The target is an EF-hand domain-containing protein, or possibly one domain of it, and the binder is an antibody Fv.

Target sequence: MPKSNSIPISKQLSSIKALGKGSELEKAIATTILVYNSRAGNDGKMSKTEVKDLLHTQFQNFTQGQEAKPKYKELMKDLDEDSTGQMAFEDFMILLLSMTLMSDLFNEIRQTKNTK

Starting design: VH: EVQLQESGPSLVKPSQTLSLTCSVTGDTSRFIRWSWIRKFPGNKLEYMGYIRRKGSTAYHPSLKSRISITRDTSKNQHYLQLSSVTTEDTATYYCANGDLDYWGEGTLVTVSA VL: DIVLTQSPATLSVTPGDSVSLSCRASQSVDYFLHWYQQKSHESPRLLIKYAFLLESGIPSRFSGSGSGTDFTLSINSVETEDFGMYFCQQSYAIISTFGGGTKLEIK

Folding the sequences together gives this model.
């Protein structure tokens, strides 16, 4: 049974010696790895059911308002149809890329750059 | 290295069913979808449809009444059946994964009396 | 049905020239637009995915840009092996569609 995260992520981050002078980006990646590992099984992978739960609990601002998009529906159907299938960290990050590329957040960030 | 190869007849008569096999070698553990694409004379490409790992399918609306995509996981193969063919179905047929980053070599199928 | 319109239909250039190929979508596809090269008697080869991500093994002279409805494939200093057909493809809809292609040929 993978260890439930009884220690807050913020404390886990501060205990990682390699992050002593880490950048915002390095800490963001470390947070992502810690959250993924807290959900992963003994094989280091997450079930697609766990992936879907993670998206809905940790990425609401990416998923909110996107439910009508064909791409979103296709990705959710892929997770639902293979719900006991396993997803490695690499595939999880690819899924996050797709969610990011369709999100309002990504578009708003790019519009801020383009309006200058 | 993932490799895909189409096989089947190169000549099919009108009104018959076109049947093609895609044989896949290599590690497909990350594939989500198995697909068929065709290229008509004149370089027009058409995504015909796909089958997911658990067997659900999606098909191009113009083909929906005539197309069937199936899979045999034990042989690592997926199949195309296109019924009631006409000369307009003459094309080079490709198999691929759903994201189209792995393609077969393609096989020309001519529909002619 | 998302129509992808590629222009120009044919582009004649001399090796060493830099070129841009256009793909316009009939509705927004966000970043779910991909570019392929197909040489005579070969299968399509993925060059660029998600509008701007260069596929592994593709030379850095290829690049992609755009989002929504307007996309560009750029080739900086065309080489002789670059001649052939170029297609865009959208993966936003459940069933993908392709553009009509741009033929890149030697002048």
């Amino acid at each position: 049974m993978p260890k439930s995260n009884s220690i807050p992520i913020s404390k886990q981050l501060s205990s990682i010696k390699a992050l002593g002078k880490g950048s915002e980006l390095e800490k963001a990646i470390a947070t992502t790895i810690l959250v993924y590992n807290s959900r992963a099984g003994n094989d280091g992978k997450m079930s697609k059911t766990e992936v879907k739960d993670l998206l809905h609990t940790q990425f609401q601002n990416f998923t909110q308002g996107q439910e009508a998009k064909p791409k979103y529906k296709e990705l959710m159907k892929d997770l639902d149809e293979d719900s006991t299938g396993q997803m490695a960290f690499e595939d999880f990050m690819i899924l996050l890329l797709s969610m990011t590329l369709m999100s309002d957040l990504f578009n708003e960030i790019r519009q801020t750059k383009n309006t200058k | 290295e993932v490799q895909l190869q189409e096989s089947g007849p190169s000549l099919v008569k009108p009104s018959q069913t076109l049947s093609l096999t895609c044989s896949v070698t290599g590690d497909t553990s990350r594939f989500i979808r198995w697909s068929w694409i065709r290229k008509f004379p004149g370089n027009k490409l058409e995504y015909m449809g796909y089958i997911r790992r658990k067997g659900s399918t999606a098909y191009h609306p113009s083909l929906k009444s005539r197309i069937s995509i199936t899979r045999d996981t034990s042989k690592n193969q997926h199949y195309l059946q296109l019924s009631s063919v006409t000369t307009e179905d003459t094309a080079t047929y490709y198999c691929a994964n759903g994201d189209l980053d792995y393609w077969g070599e393609g096989t020309l199928v001519t529909v002619s009396a | 049905d998302i129509v992808l319109t590629q222009s120009p239909a044919t582009l004649s250039v001399t090796p060493g020239d830099s070129v841009s190929l256009s793909c316009r979508a009939s509705q927004s596809v966000d970043y779910f637009l991909h570019w392929y090269q197909q040489k005579s008697h070969e299968s399509p080869r993925l060059l660029i995915k998600y509008a701007f991500l260069l596929e592994s093994g593709i030379p850095s002279r290829f690049s992609g840009s755009g989002s929504g409805t307007d996309f560009t494939l750029s080739i900086n200093s065309v080489e002789t092996e670059d001649f052939g057909m170029y297609f865009c493809q959208q993966s936003y809809a459940i069933i993908s569609t392709f553009g009509g292609g741009t033929k890149l040929e030697i002048k």

The site is mostly helical. It includes a charged stretch of K71, E74, K77, D78 and E81, the neighboring loop residue D82, and a largely nonpolar face of I94, L97, S98, L101 and M102. Binder residues carry HC or LC, for heavy or light chain, and unprefixed residues are the target's. Numbering is sequential along each chain. Every structure and binding outcome here is a computer prediction, not a measurement.

## Design 1

Problem: What happens when the starting design takes HC S56I with LC D30M, Y92L and I94M?

Solution: It is predicted to bind far worse, with no reliable pose. The mutations remove the groups through which HC S56 hydrogen-bonds to E81 and LC D30 pairs with K69, but no single cause can be identified.

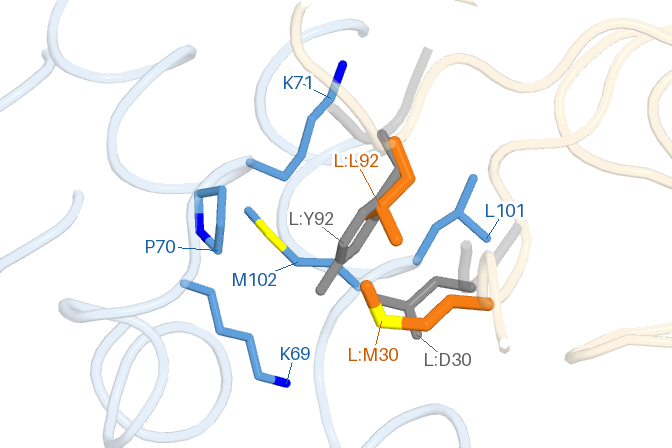
LC D30M and Y92L near K69, P70, K71, L101 and M102, with old side chains gray, new ones orange and target residues blue. Only one of the repeated predictions is pictured each time, with dashes for its possible hydrogen bonds; only those that persist from model to model count as bonds in the text.

## Design 2

Problem: How does the start fare with HC I32S and R33K plus LC Y31F and S91D?

Solution: Predicted binding improves, making this the working design. In CDR-L3, LC D91 forms a salt bridge with K71, which serine only grazed. LC F31 loses a hydrogen bond to R110 but still packs against L101 and F106. HC K33 pairs with E74 but no longer D78, and HC S32 gives up packing on D78. The new charge pair plausibly helps, though it is not tested alone.

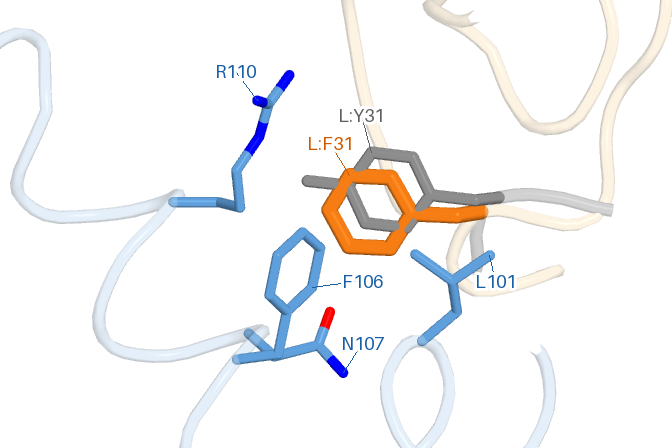
LC Y31F beside L101, F106, N107 and R110.

## Design 3

Problem: What do HC Y50W and LC Y92I do?

Solution: The pair scores far below the working design and yields no trustworthy pose. Tryptophan lacks the hydroxyl that HC Y50, in CDR-H2, offers E74, and isoleucine replaces a ring lying along K69, P70 and K71. Either could matter.

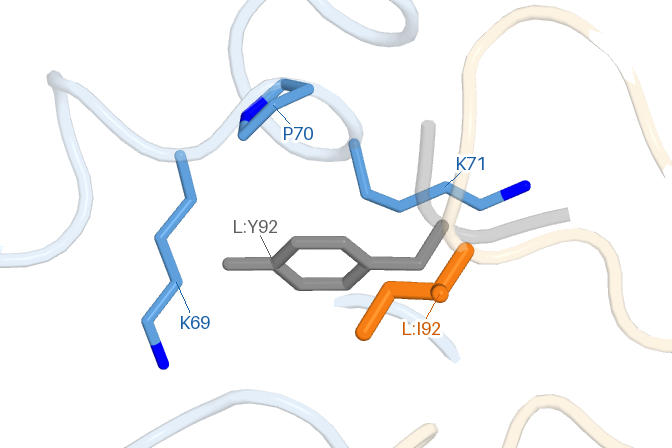
LC Y92I with K69, P70 and K71.

## Design 4

Problem: What follows from HC R53K with LC I94T?

Solution: The result is a better predicted binder, and both mutations are carried forward. HC K53 makes a salt bridge with D82, which arginine hardly reached in the working design. LC T94 keeps the packing against E74 and adds a hydrogen bond. Both appear to suit these acidic partners.

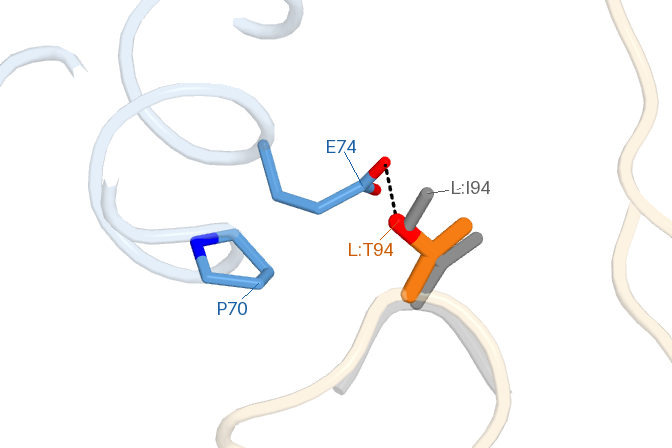
LC I94T next to P70 and E74.

## Design 5

Problem: How does binding respond to HC K54T and LC A93P?

Solution: It is predicted to be far weaker. HC T54 hydrogen-bonds to E81 but cannot replace lysine's salt bridge with D82. LC P93, like alanine, scarcely meets the target, yet HC Y50 and R52 lose hydrogen bonds to E74, suggesting a wider disturbance.

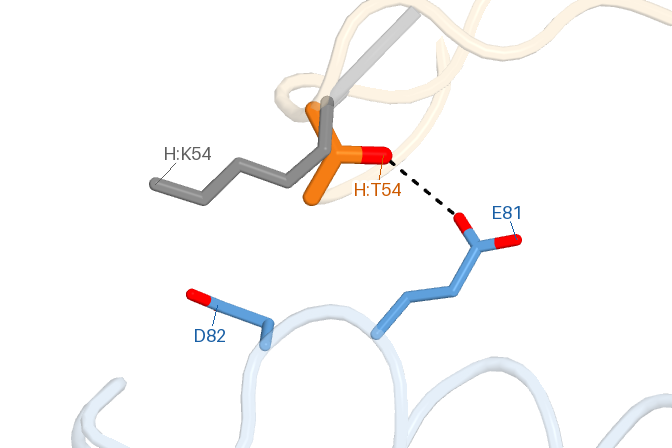
HC K54T near E81 and D82.

## Design 6

Problem: What comes of HC K53R with LC F32L, Y50F and F52L?

Solution: Together they are predicted to impair binding greatly. LC L32 loses S98 and L101, LC F50 loses L97, and LC L52 loses L101 and F106, so thinner coverage of the nonpolar face is a likely cost. HC R53 keeps the D82 salt bridge but sits near the like-charged K48.

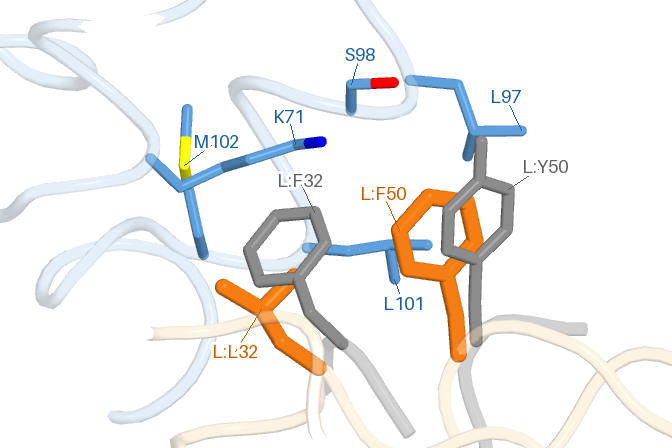
LC F32L and Y50F among K71, L97, S98, L101 and M102.

## Design 7

Problem: Where do HC R52V and K53M with LC L53T and Y92L lead?

Solution: To a far poorer predicted binder, without a dependable pose. HC R52 pairs with E74 and D78, and HC K53 with D82. Neutral replacements cannot make these salt bridges, which may explain the drop.

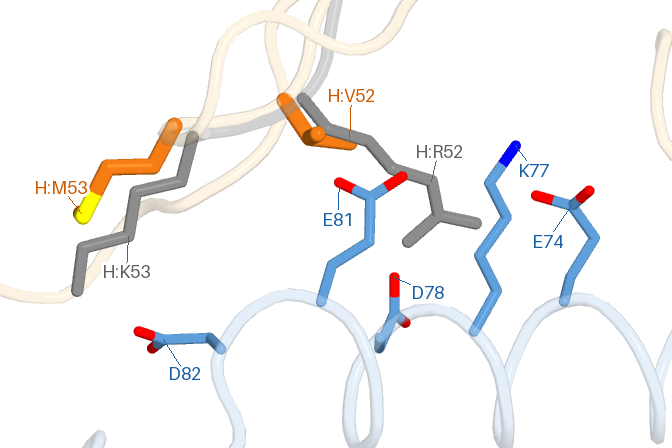
HC R52V and K53M, laid onto the earlier design's pose, with E74, K77, D78, E81 and D82.

## Design 8

Problem: What is the effect of LC D30I with Y92L?

Solution: This design is predicted to bind more tightly and becomes the working design. In CDR-L1, LC I30 trades the K69 salt bridge for packing on L101 and M102, a natural match for isoleucine. LC L92 retains only packing on K71.

The pose shifts: HC S32 now hydrogen-bonds to D78, HC R52 gains a salt bridge with E81, and HC R30 loses its bridge to the target's D91. Because LC Y92L also appears in designs 1 and 7, its effect may depend on the accompanying mutations.

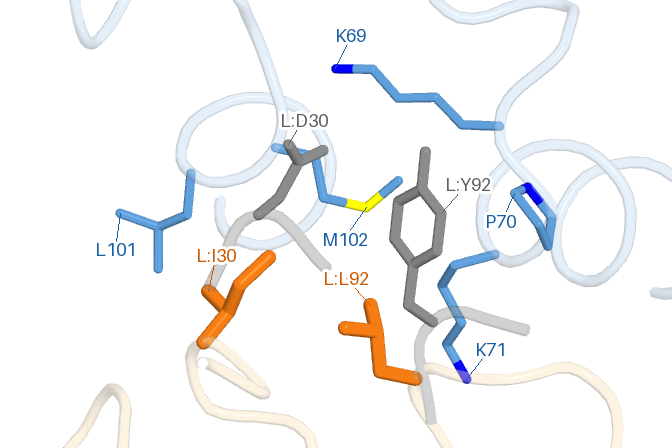
LC Y92L and D30I with K69, P70, K71, L101 and M102.

## Design 9

Problem: How do LC F31Y and D91N compare with the working design?

Solution: They score far below it. LC N91 keeps a backbone hydrogen bond to K71 but loses the salt bridge. LC Y31 holds L101 while losing phenylalanine's contacts with L97 and S98. These reverse chemical changes from design 2, supporting their value jointly but not separately.

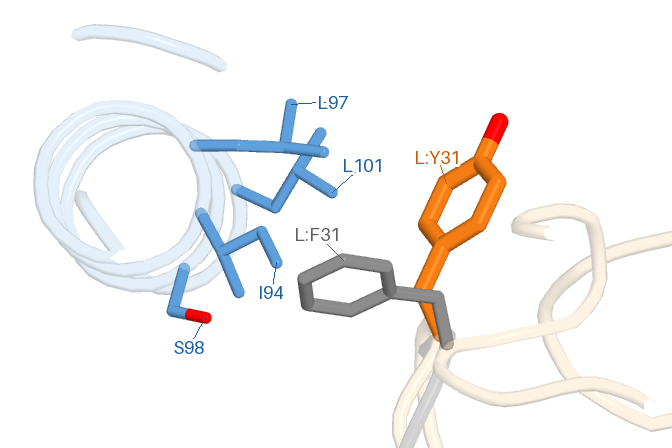
LC F31Y against I94, L97, S98 and L101.

## Design 10

Problem: What about HC S32G with K53R?

Solution: Predicted binding is about the same, and the working design stays. Glycine drops the hydrogen bond to D78, and arginine loses lysine's bond to the E81 backbone. Neither bond seems essential in this pose.

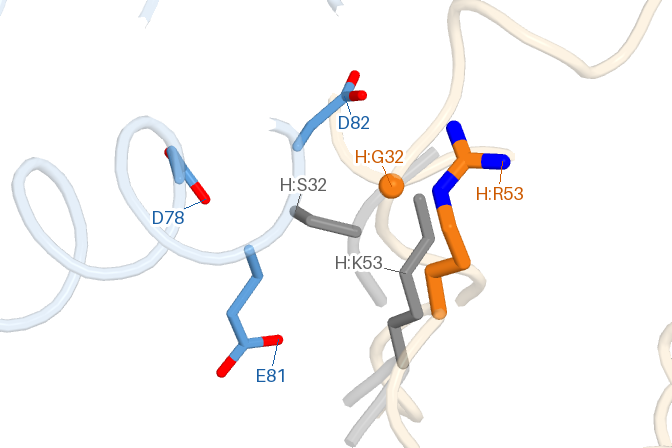
HC K53R and S32G near D78, E81 and D82.

## Design 11

Problem: What if HC S32G comes with HC K33R and LC I30S and F31L?

Solution: The model expects far weaker binding and finds no convincing pose. HC S32G is tolerated in design 10, so suspicion falls on the others. LC S30 and L31 offer less nonpolar surface to the helix around L101, while HC R33 alters a partner of E74.

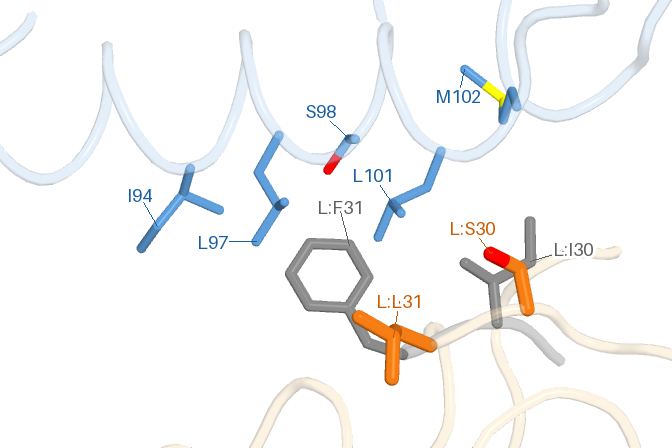
LC F31L and I30S with I94, L97, S98, L101 and M102.

## Design 12

Problem: What results from LC F31G and Y50T?

Solution: A far poorer predicted binder. Glycine at LC 31 abandons L97, S98 and L101, and threonine at LC 50, in CDR-L2, only brushes I94. Removing both rings probably leaves the nonpolar face underfilled.

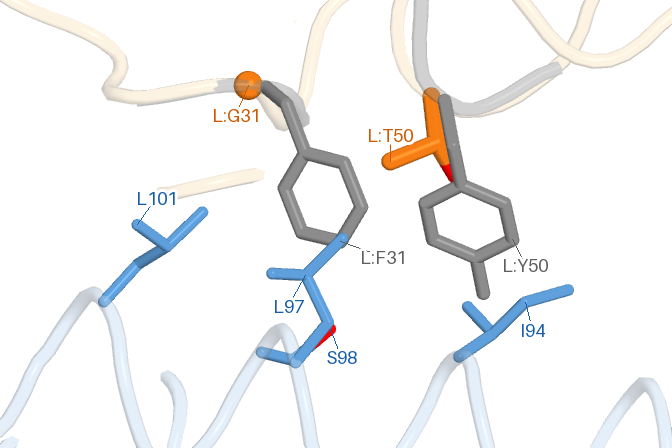
LC F31G and Y50T facing I94, L97, S98 and L101.

## Design 13

Problem: How do HC S32K and R52D fare alongside LC F32W and Y50F?

Solution: They are predicted to bind far worse, and no pose is credible. HC D52 puts a negative charge where arginine pairs with E74, D78 and E81. Repulsion is a reasonable guess, though the larger HC K32 and LC W32 might also crowd the interface.

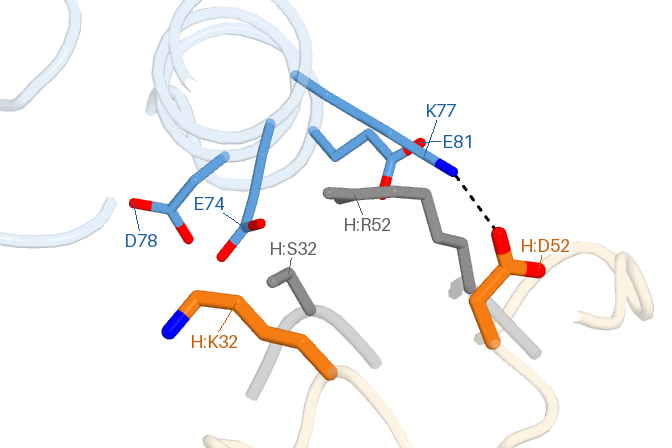
HC R52D and S32K with E74, K77, D78 and E81.

## Design 14

Problem: What happens with HC Y50F and LC Y50R?

Solution: The design scores far below the working one. Without its hydroxyl, HC F50 loses the hydrogen bond and most contact with E74. LC R50 still packs on I94 and adds a hydrogen bond to S98. The missing hydroxyl is a plausible cause, as is a charge beside nonpolar residues.

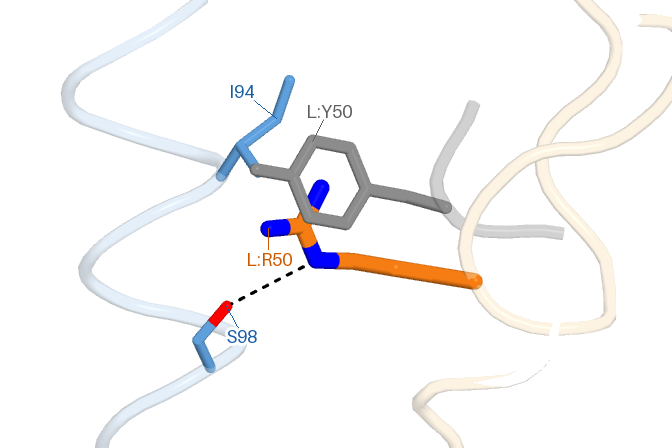
LC Y50R beside I94 and S98.

## Design 15

Problem: What do HC S29H and LC T94N change?

Solution: They are predicted to impair binding. Both positions are peripheral before and after, so their own contacts explain little. Elsewhere, HC S32 swaps its D78 hydrogen bond for packing, and HC Y50 stops packing on E74.

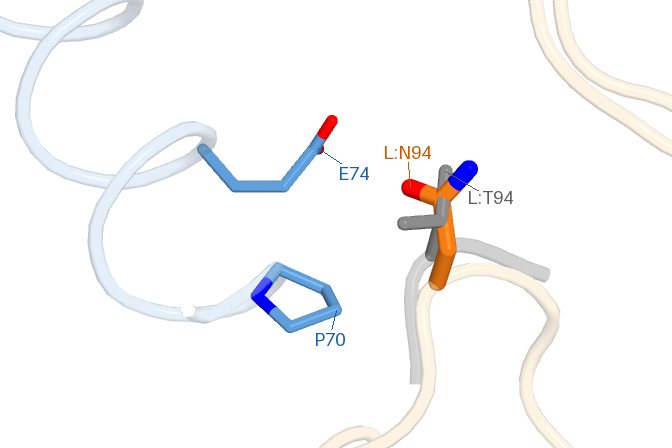
LC T94N near P70 and E74.

## Design 16

Problem: What is the outcome of HC S29T, R30T and K54I with LC L53P?

Solution: Binding is predicted to be far weaker, with no reliable pose. HC S29 and R30 have little target contact to lose, but HC K54 rests on E81 and LC L53 on I94. Less positive charge, or a loop distorted by proline, could be responsible.

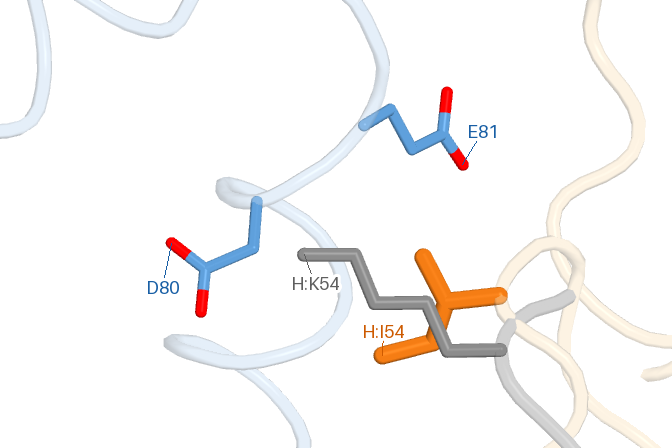
HC K54I with D80 and E81.

## What the target wants

The best overall is design 8, carrying HC I32S, R33K and R53K and LC D30I, Y31F, S91D, Y92L and I94T. It is predicted to bind far better than the start, with moderate confidence in its interface.

Final design: VH: EVQLQESGPSLVKPSQTLSLTCSVTGDTSRFSKWSWIRKFPGNKLEYMGYIRKKGSTAYHPSLKSRISITRDTSKNQHYLQLSSVTTEDTATYYCANGDLDYWGEGTLVTVSA VL: DIVLTQSPATLSVTPGDSVSLSCRASQSVIFFLHWYQQKSHESPRLLIKYAFLLESGIPSRFSGSGSGTDFTLSINSVETEDFGMYFCQQDLATISTFGGGTKLEIK

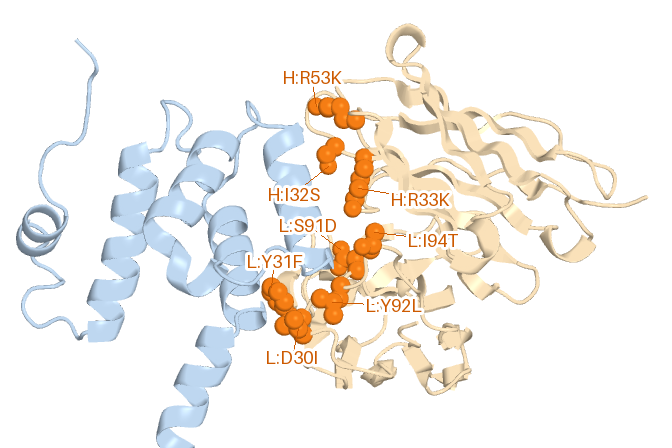
The whole final complex, with the target pale blue, the binder pale orange and side chains that differ from the start as orange spheres.

Since every design combines mutations, preferences at single positions are inferences. Facing E74, D78 and E81, the predictions favor positive and hydrogen-bonding side chains: HC K33, Y50, R52 and K54. HC 32 and 53 allow some latitude. For K71, they favor an acid at LC 91, with LC L92 packing alongside. Across I94, L97, S98, L101 and M102, they favor nonpolar bulk from LC I30, F31, F32, Y50 and L53.

They disfavor combinations that neutralize or reverse HC R52, remove the HC Y50 hydroxyl or the LC D91 charge, or shrink the light chain's rings on the nonpolar face.